# Nanobody variants against a Priestia GK1464-like protein

The target was a GK1464-like domain-containing protein from Priestia.

Target sequence: MEYVKRETAISELTHHMDDILNKYNLQGVSVYEEEGEGNHYYLGYTVKKDDHVFMLNRPYIKDKDGKLAVEKQEWTVQGNEGETNGYTSLEDAFQKIDEIIH

Starting nanobody, numbered sequentially rather than by an antibody scheme: QLQLVETGGGLVKPGGSLRLSCVVSGFTFRPLIRAWVRQAPGKELEWVSDISETFPSTYYADSVKGRFTISTDNAKNTLYLQMSSLKPEDTAVYYCARLGIYRTRLRWYWGQGTQVTVSS

In silico complex, binder last:
Amino acid sequence: MEYVKRETAISELTHHMDDILNKYNLQGVSVYEEEGEGNHYYLGYTVKKDDHVFMLNRPYIKDKDGKLAVEKQEWTVQGNEGETNGYTSLEDAFQKIDEIIH
Amino acid sequence: QLQLVETGGGLVKPGGSLRLSCVVSGFTFRPLIRAWVRQAPGKELEWVSDISETFPSTYYADSVKGRFTISTDNAKNTLYLQMSSLKPEDTAVYYCARLGIYRTRLRWYWGQGTQVTVSS
């Protein structure tokens, strides 16, 4: 696992926001961050596509110094009615989103 | 616990105006979307308007465009709906709704509703 500062992890996500917005024809994108129980941490995106809102996140583990490492190299997609996981790329995650909207 | 309370409903003549308010209390999280939704007697729910500062956007249903204005006062945790040029067809219970994230889950929260009656 590679541990980085929280700010570095946030910056990496933020850097890709404009590309994601345009490539997937989103009406909005924002970075999502939440502390979990214990040493769990969640980072990802909230997105608006058409009239739907989704959350795409991946799990991180926080060390004793507050640095973050990706726990699993996959995305979880959550909408109003549930979640699915195991998406190894944003492209696969957005493909699922397009299936839900259609 | 999060509570949404609508006020400002009432009886008004056609052509009149009302301002609805939705005050949020309890624990709060940054909302993704705030909305007004109405249900006329015997009808399905109709999405009237919504606003998002997170996805800078504002939406109005065609039936209310030009007559209704959605707005917020974040210092007061309040969502507003200014209604003007009211018609009998606007008669409904108006609900405020709020989409947010709680413990990694997207969740909609709803108020109890406020009655608006437009009648001669």

All structures and binding effects described here were computed, and none was measured in an experiment.

## Round 1: L106F

L106F — predicted call: far worse than the starting design, which remained the baseline. In the binder's CDR3, Leu106 had rested against target Val53, Phe54, Met55 and Gly79, with a backbone hydrogen bond to Gln78. Phenylalanine gave no reliable pose. Its ring is hydrophobic too, but was probably the wrong shape for this patch.

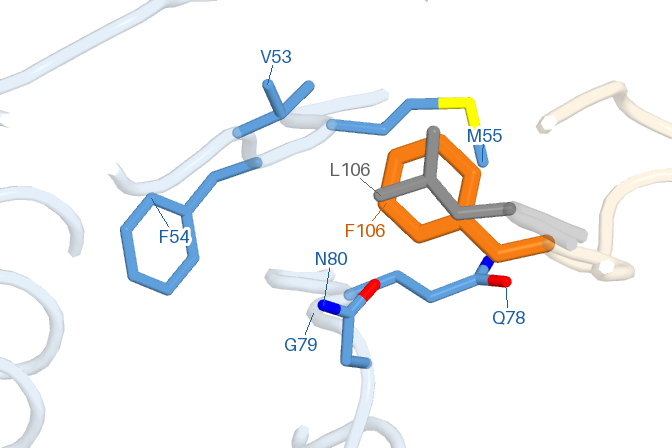
L106F beside target Val53, Phe54, Met55 and Gln78, with the old side chain gray, the new one orange and target residues blue. The close-ups each come from a single predicted structure, whose polar contacts are dashed; only those that persist from model to model count as bonds in the text.

## Round 2: I33S

Following I33S, the modelled complex showed severely impaired binding. Ile33, in the binder's CDR1, had leaned on target Val53, whereas the serine variant could not be placed with confidence. A small polar side chain was presumably a poor partner for valine.

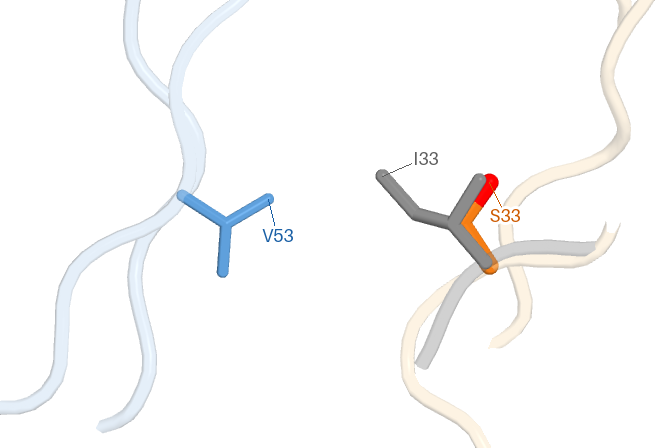
I33S laid onto the baseline pose, near target Val53.

## Round 3: L106T

The L106T variant showed far poorer predicted binding, with no dependable pose. Threonine is shorter and more polar than leucine, and probably could not cover target Val53, Phe54 and Met55. With phenylalanine also disfavored, the position seemed to need leucine's shape as well as its hydrophobicity.

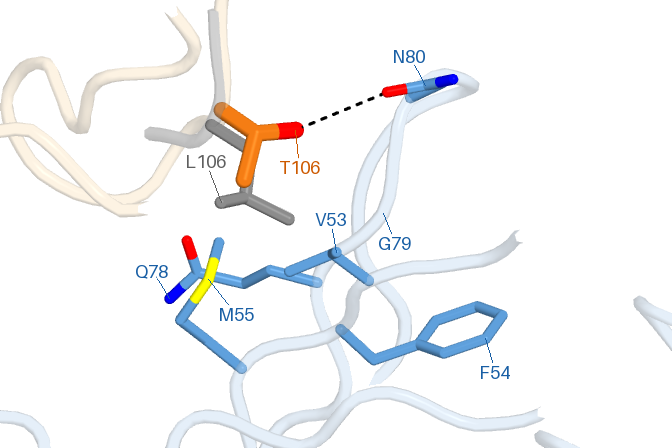
L106T beside target Val53, Phe54, Met55 and Gln78.

## Round 4: I101V

I101V — predicted call: worse. Ile101, in the binder's CDR3, had touched target Tyr32 and Met55, and valine kept both partners. Being one carbon smaller, it may have filled the space against them less snugly.

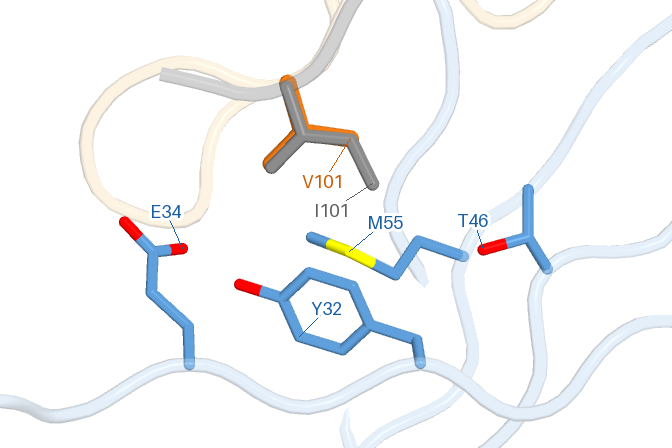
I101V with target Tyr32, Glu34, Thr46 and Met55.

## Round 5: D50N

Following D50N, the complex showed greatly impaired binding in the prediction. Asp50, in the binder's CDR2, had only grazed target Lys48, yet asparagine left the pose uncertain. Removing the negative charge may have mattered, although so faint a contact hardly explained the size of the loss.

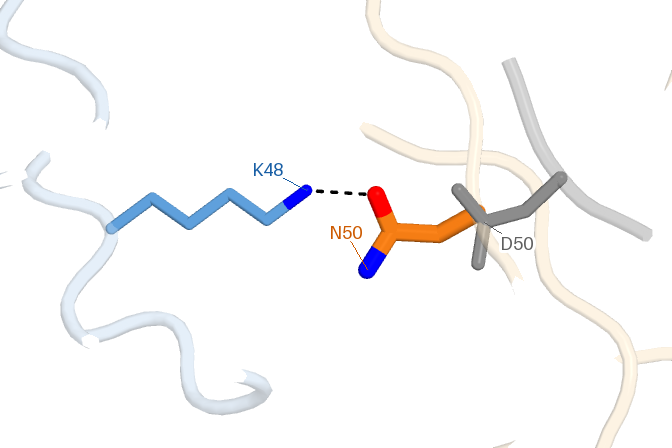
D50N near target Lys48.

## Round 6: I101M

The I101M variant showed much poorer computed binding. Isoleucine's packing against target Tyr32 and Met55 gave way to an unreliable pose. Methionine has a similar volume but is longer and unbranched, which suggested that shape mattered here.

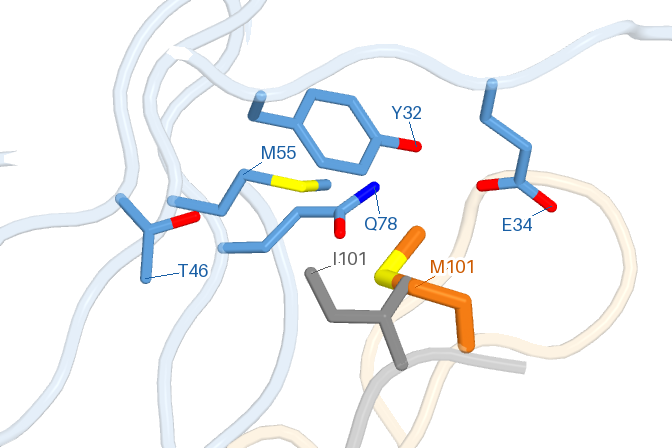
I101M among target Tyr32, Glu34, Thr46, Met55 and Gln78.

## Round 7: R30I

R30I — predicted call: better, making this variant the baseline. Neither side chain at this CDR1 position held a steady contact with the target. Elsewhere, binder Arg105 lost its packing against target Gln78, as did binder Leu106 against target Met55. The contacts did not explain the gain.

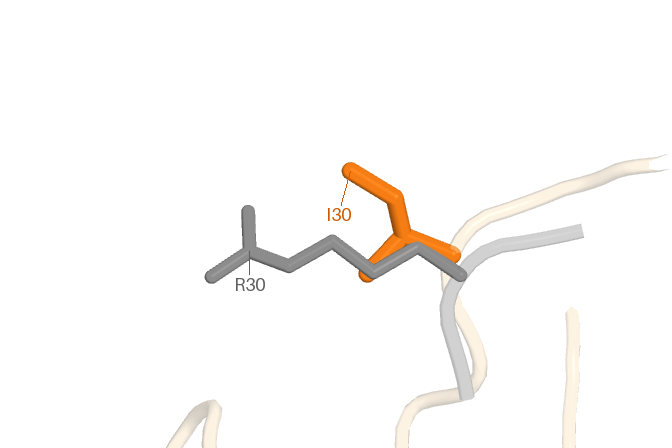
R30I, with no target residue close enough to draw.

## Round 8: P31V

Following P31V, the modelled complex showed improved binding, and the mutation joined R30I in the baseline. Neither proline nor valine engaged the target steadily, but the neighboring binder residue, Ile30, now reached target Tyr32. Proline restricts the backbone, so replacing it may have let CDR1 settle against that aromatic ring.

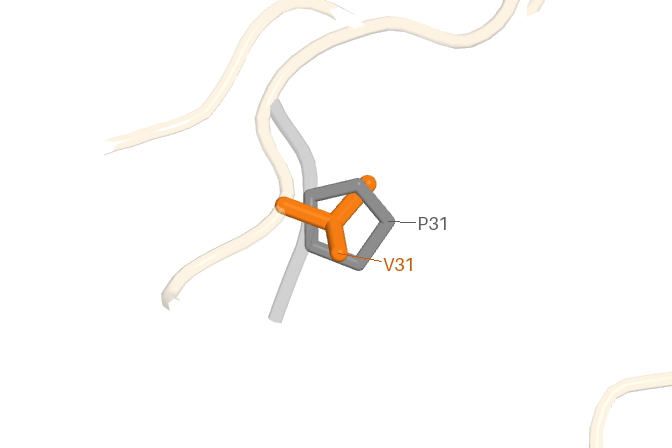
P31V, with no target residue within drawing distance.

## Round 9: W108H

The W108H variant showed far poorer predicted binding. Trp108, in the binder's CDR3, had merely brushed target Asn80, yet histidine produced no trustworthy pose. That contact explained little; the large indole ring may instead have supported the loop itself.

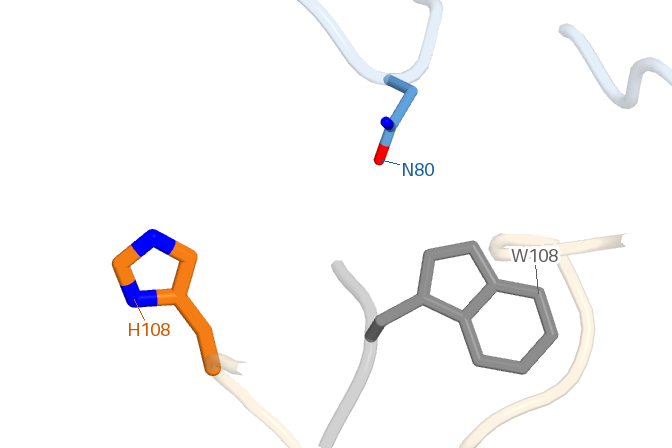
W108H laid onto the baseline pose, near target Asn80.

## Round 10: L32R

L32R — predicted call: far worse. Leu32, in the binder's CDR1, had sat against target Thr46, and with arginine no convincing arrangement emerged. A long, charged side chain was probably hard to accommodate where leucine had lain on the target's strand.

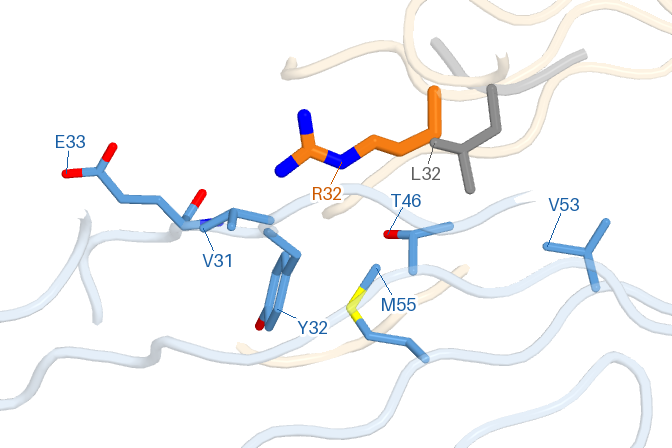
L32R among target Tyr32, Glu33, Thr46, Val53 and Met55.

## Round 11: F55Y

Following F55Y, the computed complex showed severely impaired binding. Phe55, in the binder's CDR2, had covered target Gly28, Thr46, Val47, Lys48 and Val53, whereas the variant had no reliable placement. Tyrosine adds only a hydroxyl, which may have lacked room or a hydrogen-bond partner there.

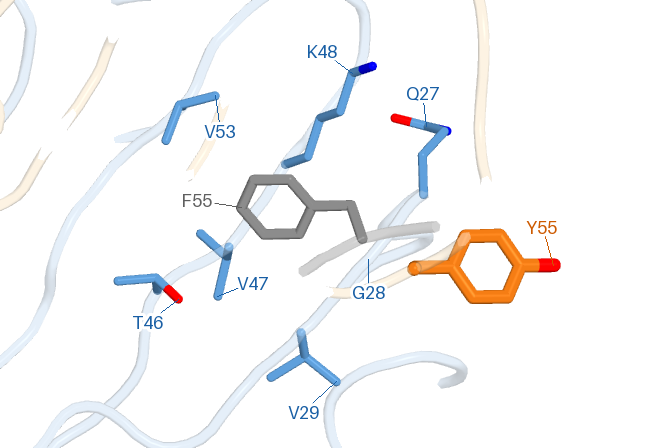
F55Y laid onto the baseline pose, with target Gly28, Thr46, Val47, Lys48 and Val53.

## Round 12: T104G

The T104G variant showed much poorer predicted binding. Thr104, in the binder's CDR3, had made backbone hydrogen bonds to target Glu34 and Gln78 while resting on Tyr42. Glycine kept both bonds but lost the tyrosine contact. The missing packing, perhaps together with a floppier loop, was the likely cost.

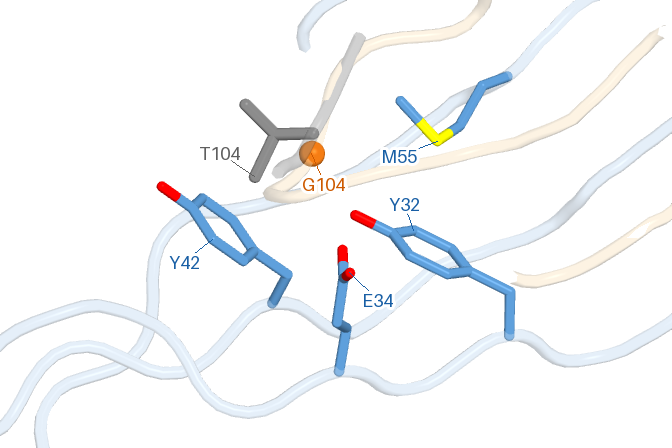
T104G with target Tyr32, Glu34, Tyr42 and Met55.

## Round 13: D50K

D50K — predicted call: far worse. In this baseline, binder Asp50 had no persistent target contact, and lysine left the pose unresolved, so contacts offered no explanation. Both asparagine and lysine removed a negative charge, which might have attracted target Lys48 from a distance or helped organize the nanobody.

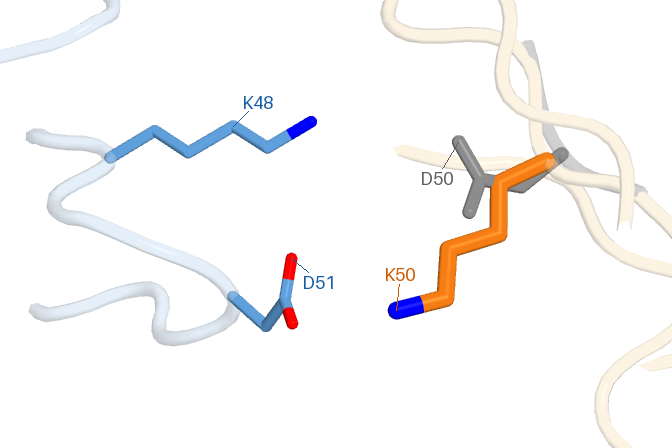
D50K laid onto the baseline pose, near target Lys48 and Asp51.

## Round 14: W108T

Following W108T, the modelled complex showed impaired binding. Threonine grazed target Asn80 just as tryptophan had, leaving the decline unexplained by contacts. Both replacements fitted a structural role for tryptophan, though not one of size alone, since the smaller threonine cost less than histidine.

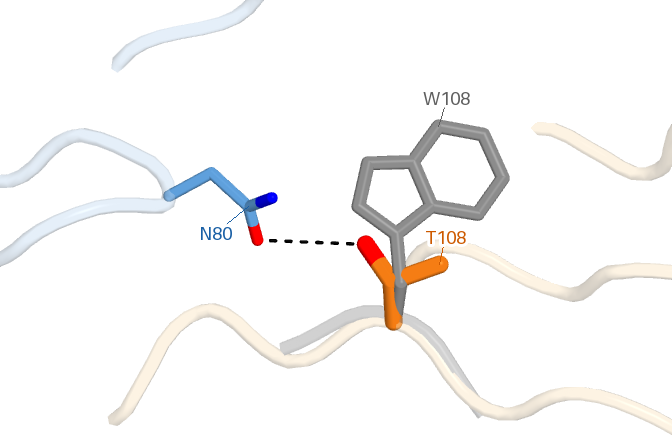
W108T near target Asn80.

## Round 15: I101A

The I101A variant showed far poorer computed binding. Alanine still touched target Met55 but no longer reached Tyr32, and binder Thr104 and Leu106 both lost their backbone hydrogen bonds to target Gln78.

New contacts did not compensate: binder Arg103 formed a salt bridge with target Glu37, Thr104 a backbone hydrogen bond to target Tyr32, and Leu106 a contact with target Val53. Shortening this side chain apparently let CDR3 shift, suggesting that isoleucine helped position the loop.

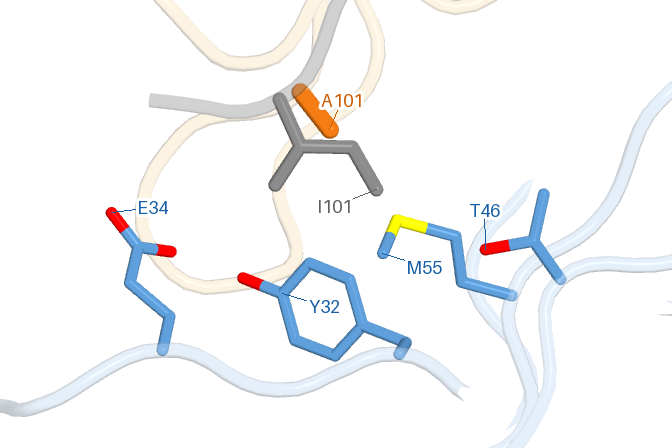
I101A with target Tyr32, Glu34, Thr46 and Met55.

## Round 16: F29I

F29I — predicted call: better, and it was carried into the baseline. Neither residue at this CDR1 position made a lasting target contact, but binder Ile30 gained packing against target Glu34. As with P31V, the benefit seemed indirect, perhaps arising from a loop shape that presented Ile30 better.

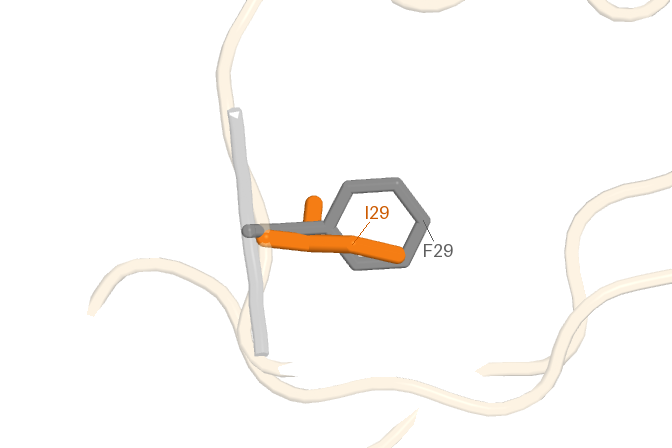
F29I, with no target residue near enough to show.

## Round 17: F55Y

Following F55Y, now made on the updated baseline, the complex again showed severely impaired predicted binding. Tyrosine kept target Gly28 and picked up Gln27, but lost Thr46, Val47, Lys48 and Val53. This supported the inference that the hydroxyl did not fit where phenylalanine had sat.

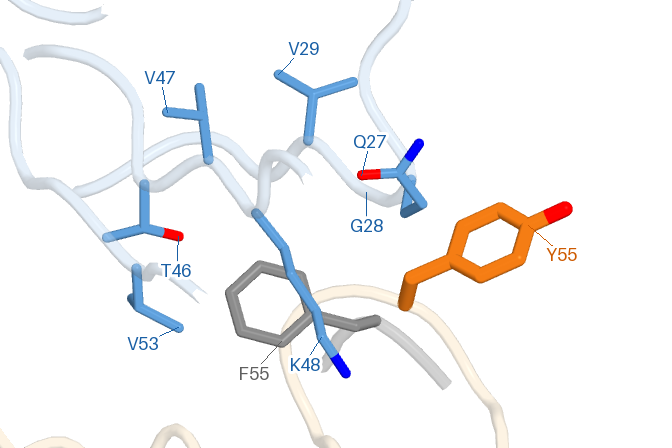
F55Y with target Gln27, Gly28, Thr46, Val47, Lys48 and Val53.

## Round 18: I101F

The I101F variant showed far poorer predicted binding and could not be docked with confidence. The ring probably crowded the space that isoleucine had filled against target Tyr32 and Met55. Smaller, unbranched and larger replacements had all lost ground, pointing to a close steric fit.

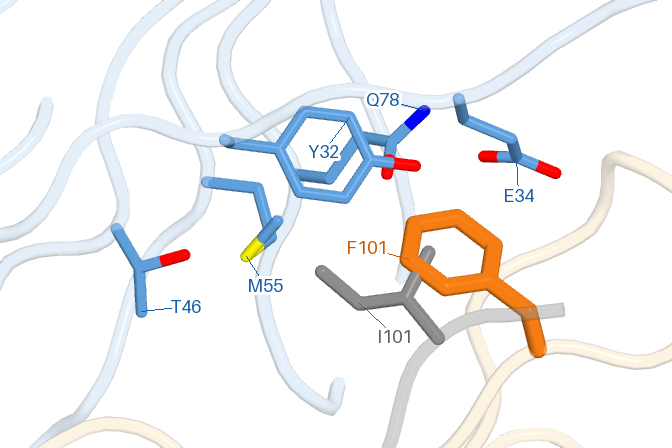
I101F among target Tyr32, Glu34, Thr46, Met55 and Gln78.

## The best design and what the predictions favored

The top-ranked variant carried F29I, R30I and P31V. Its predicted binding was far better than that of the starting design, and its interface was modelled with confidence.

Final sequence: QLQLVETGGGLVKPGGSLRLSCVVSGFTIIVLIRAWVRQAPGKELEWVSDISETFPSTYYADSVKGRFTISTDNAKNTLYLQMSSLKPEDTAVYYCARLGIYRTRLRWYWGQGTQVTVSS

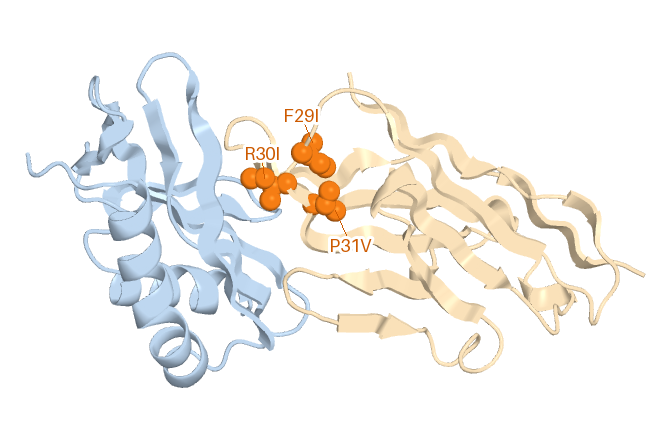
The final complex, with the target pale blue, the binder pale orange and side chains that differ from the start as orange spheres.

The predictions favored closely fitted hydrophobic side chains against the target's strands. In CDR2, that meant Phe55, without a hydroxyl, over target Gly28, Thr46, Val47, Lys48 and Val53. In CDR3, it meant Ile101 against target Tyr32 and Met55, and Leu106, which ended against target Phe54 and Gln78. Binder Leu32 covered target Thr46, and the unvaried Leu99 covered target Val53.

Polar contacts came from CDR3. Backbone hydrogen bonds joined binder Arg103 and Thr104 to target Glu34, and binder Thr104 and Leu106 to target Gln78. Position 104 also appeared to need a side chain that reached target Tyr42. Binder Arg105 formed a salt bridge with target Glu83, though its contribution went untested.

In CDR1, the predictions preferred branched aliphatic residues at binder positions 29 to 31, of which only Ile30 steadily touched the target, at Tyr32 and Glu34. They also favored keeping binder Ile33, Asp50 and Trp108, although these lay outside the main final contacts. They disfavored resizing or reshaping binder residues 101 and 106, a hydroxyl at 55, arginine at 32 and glycine at 104.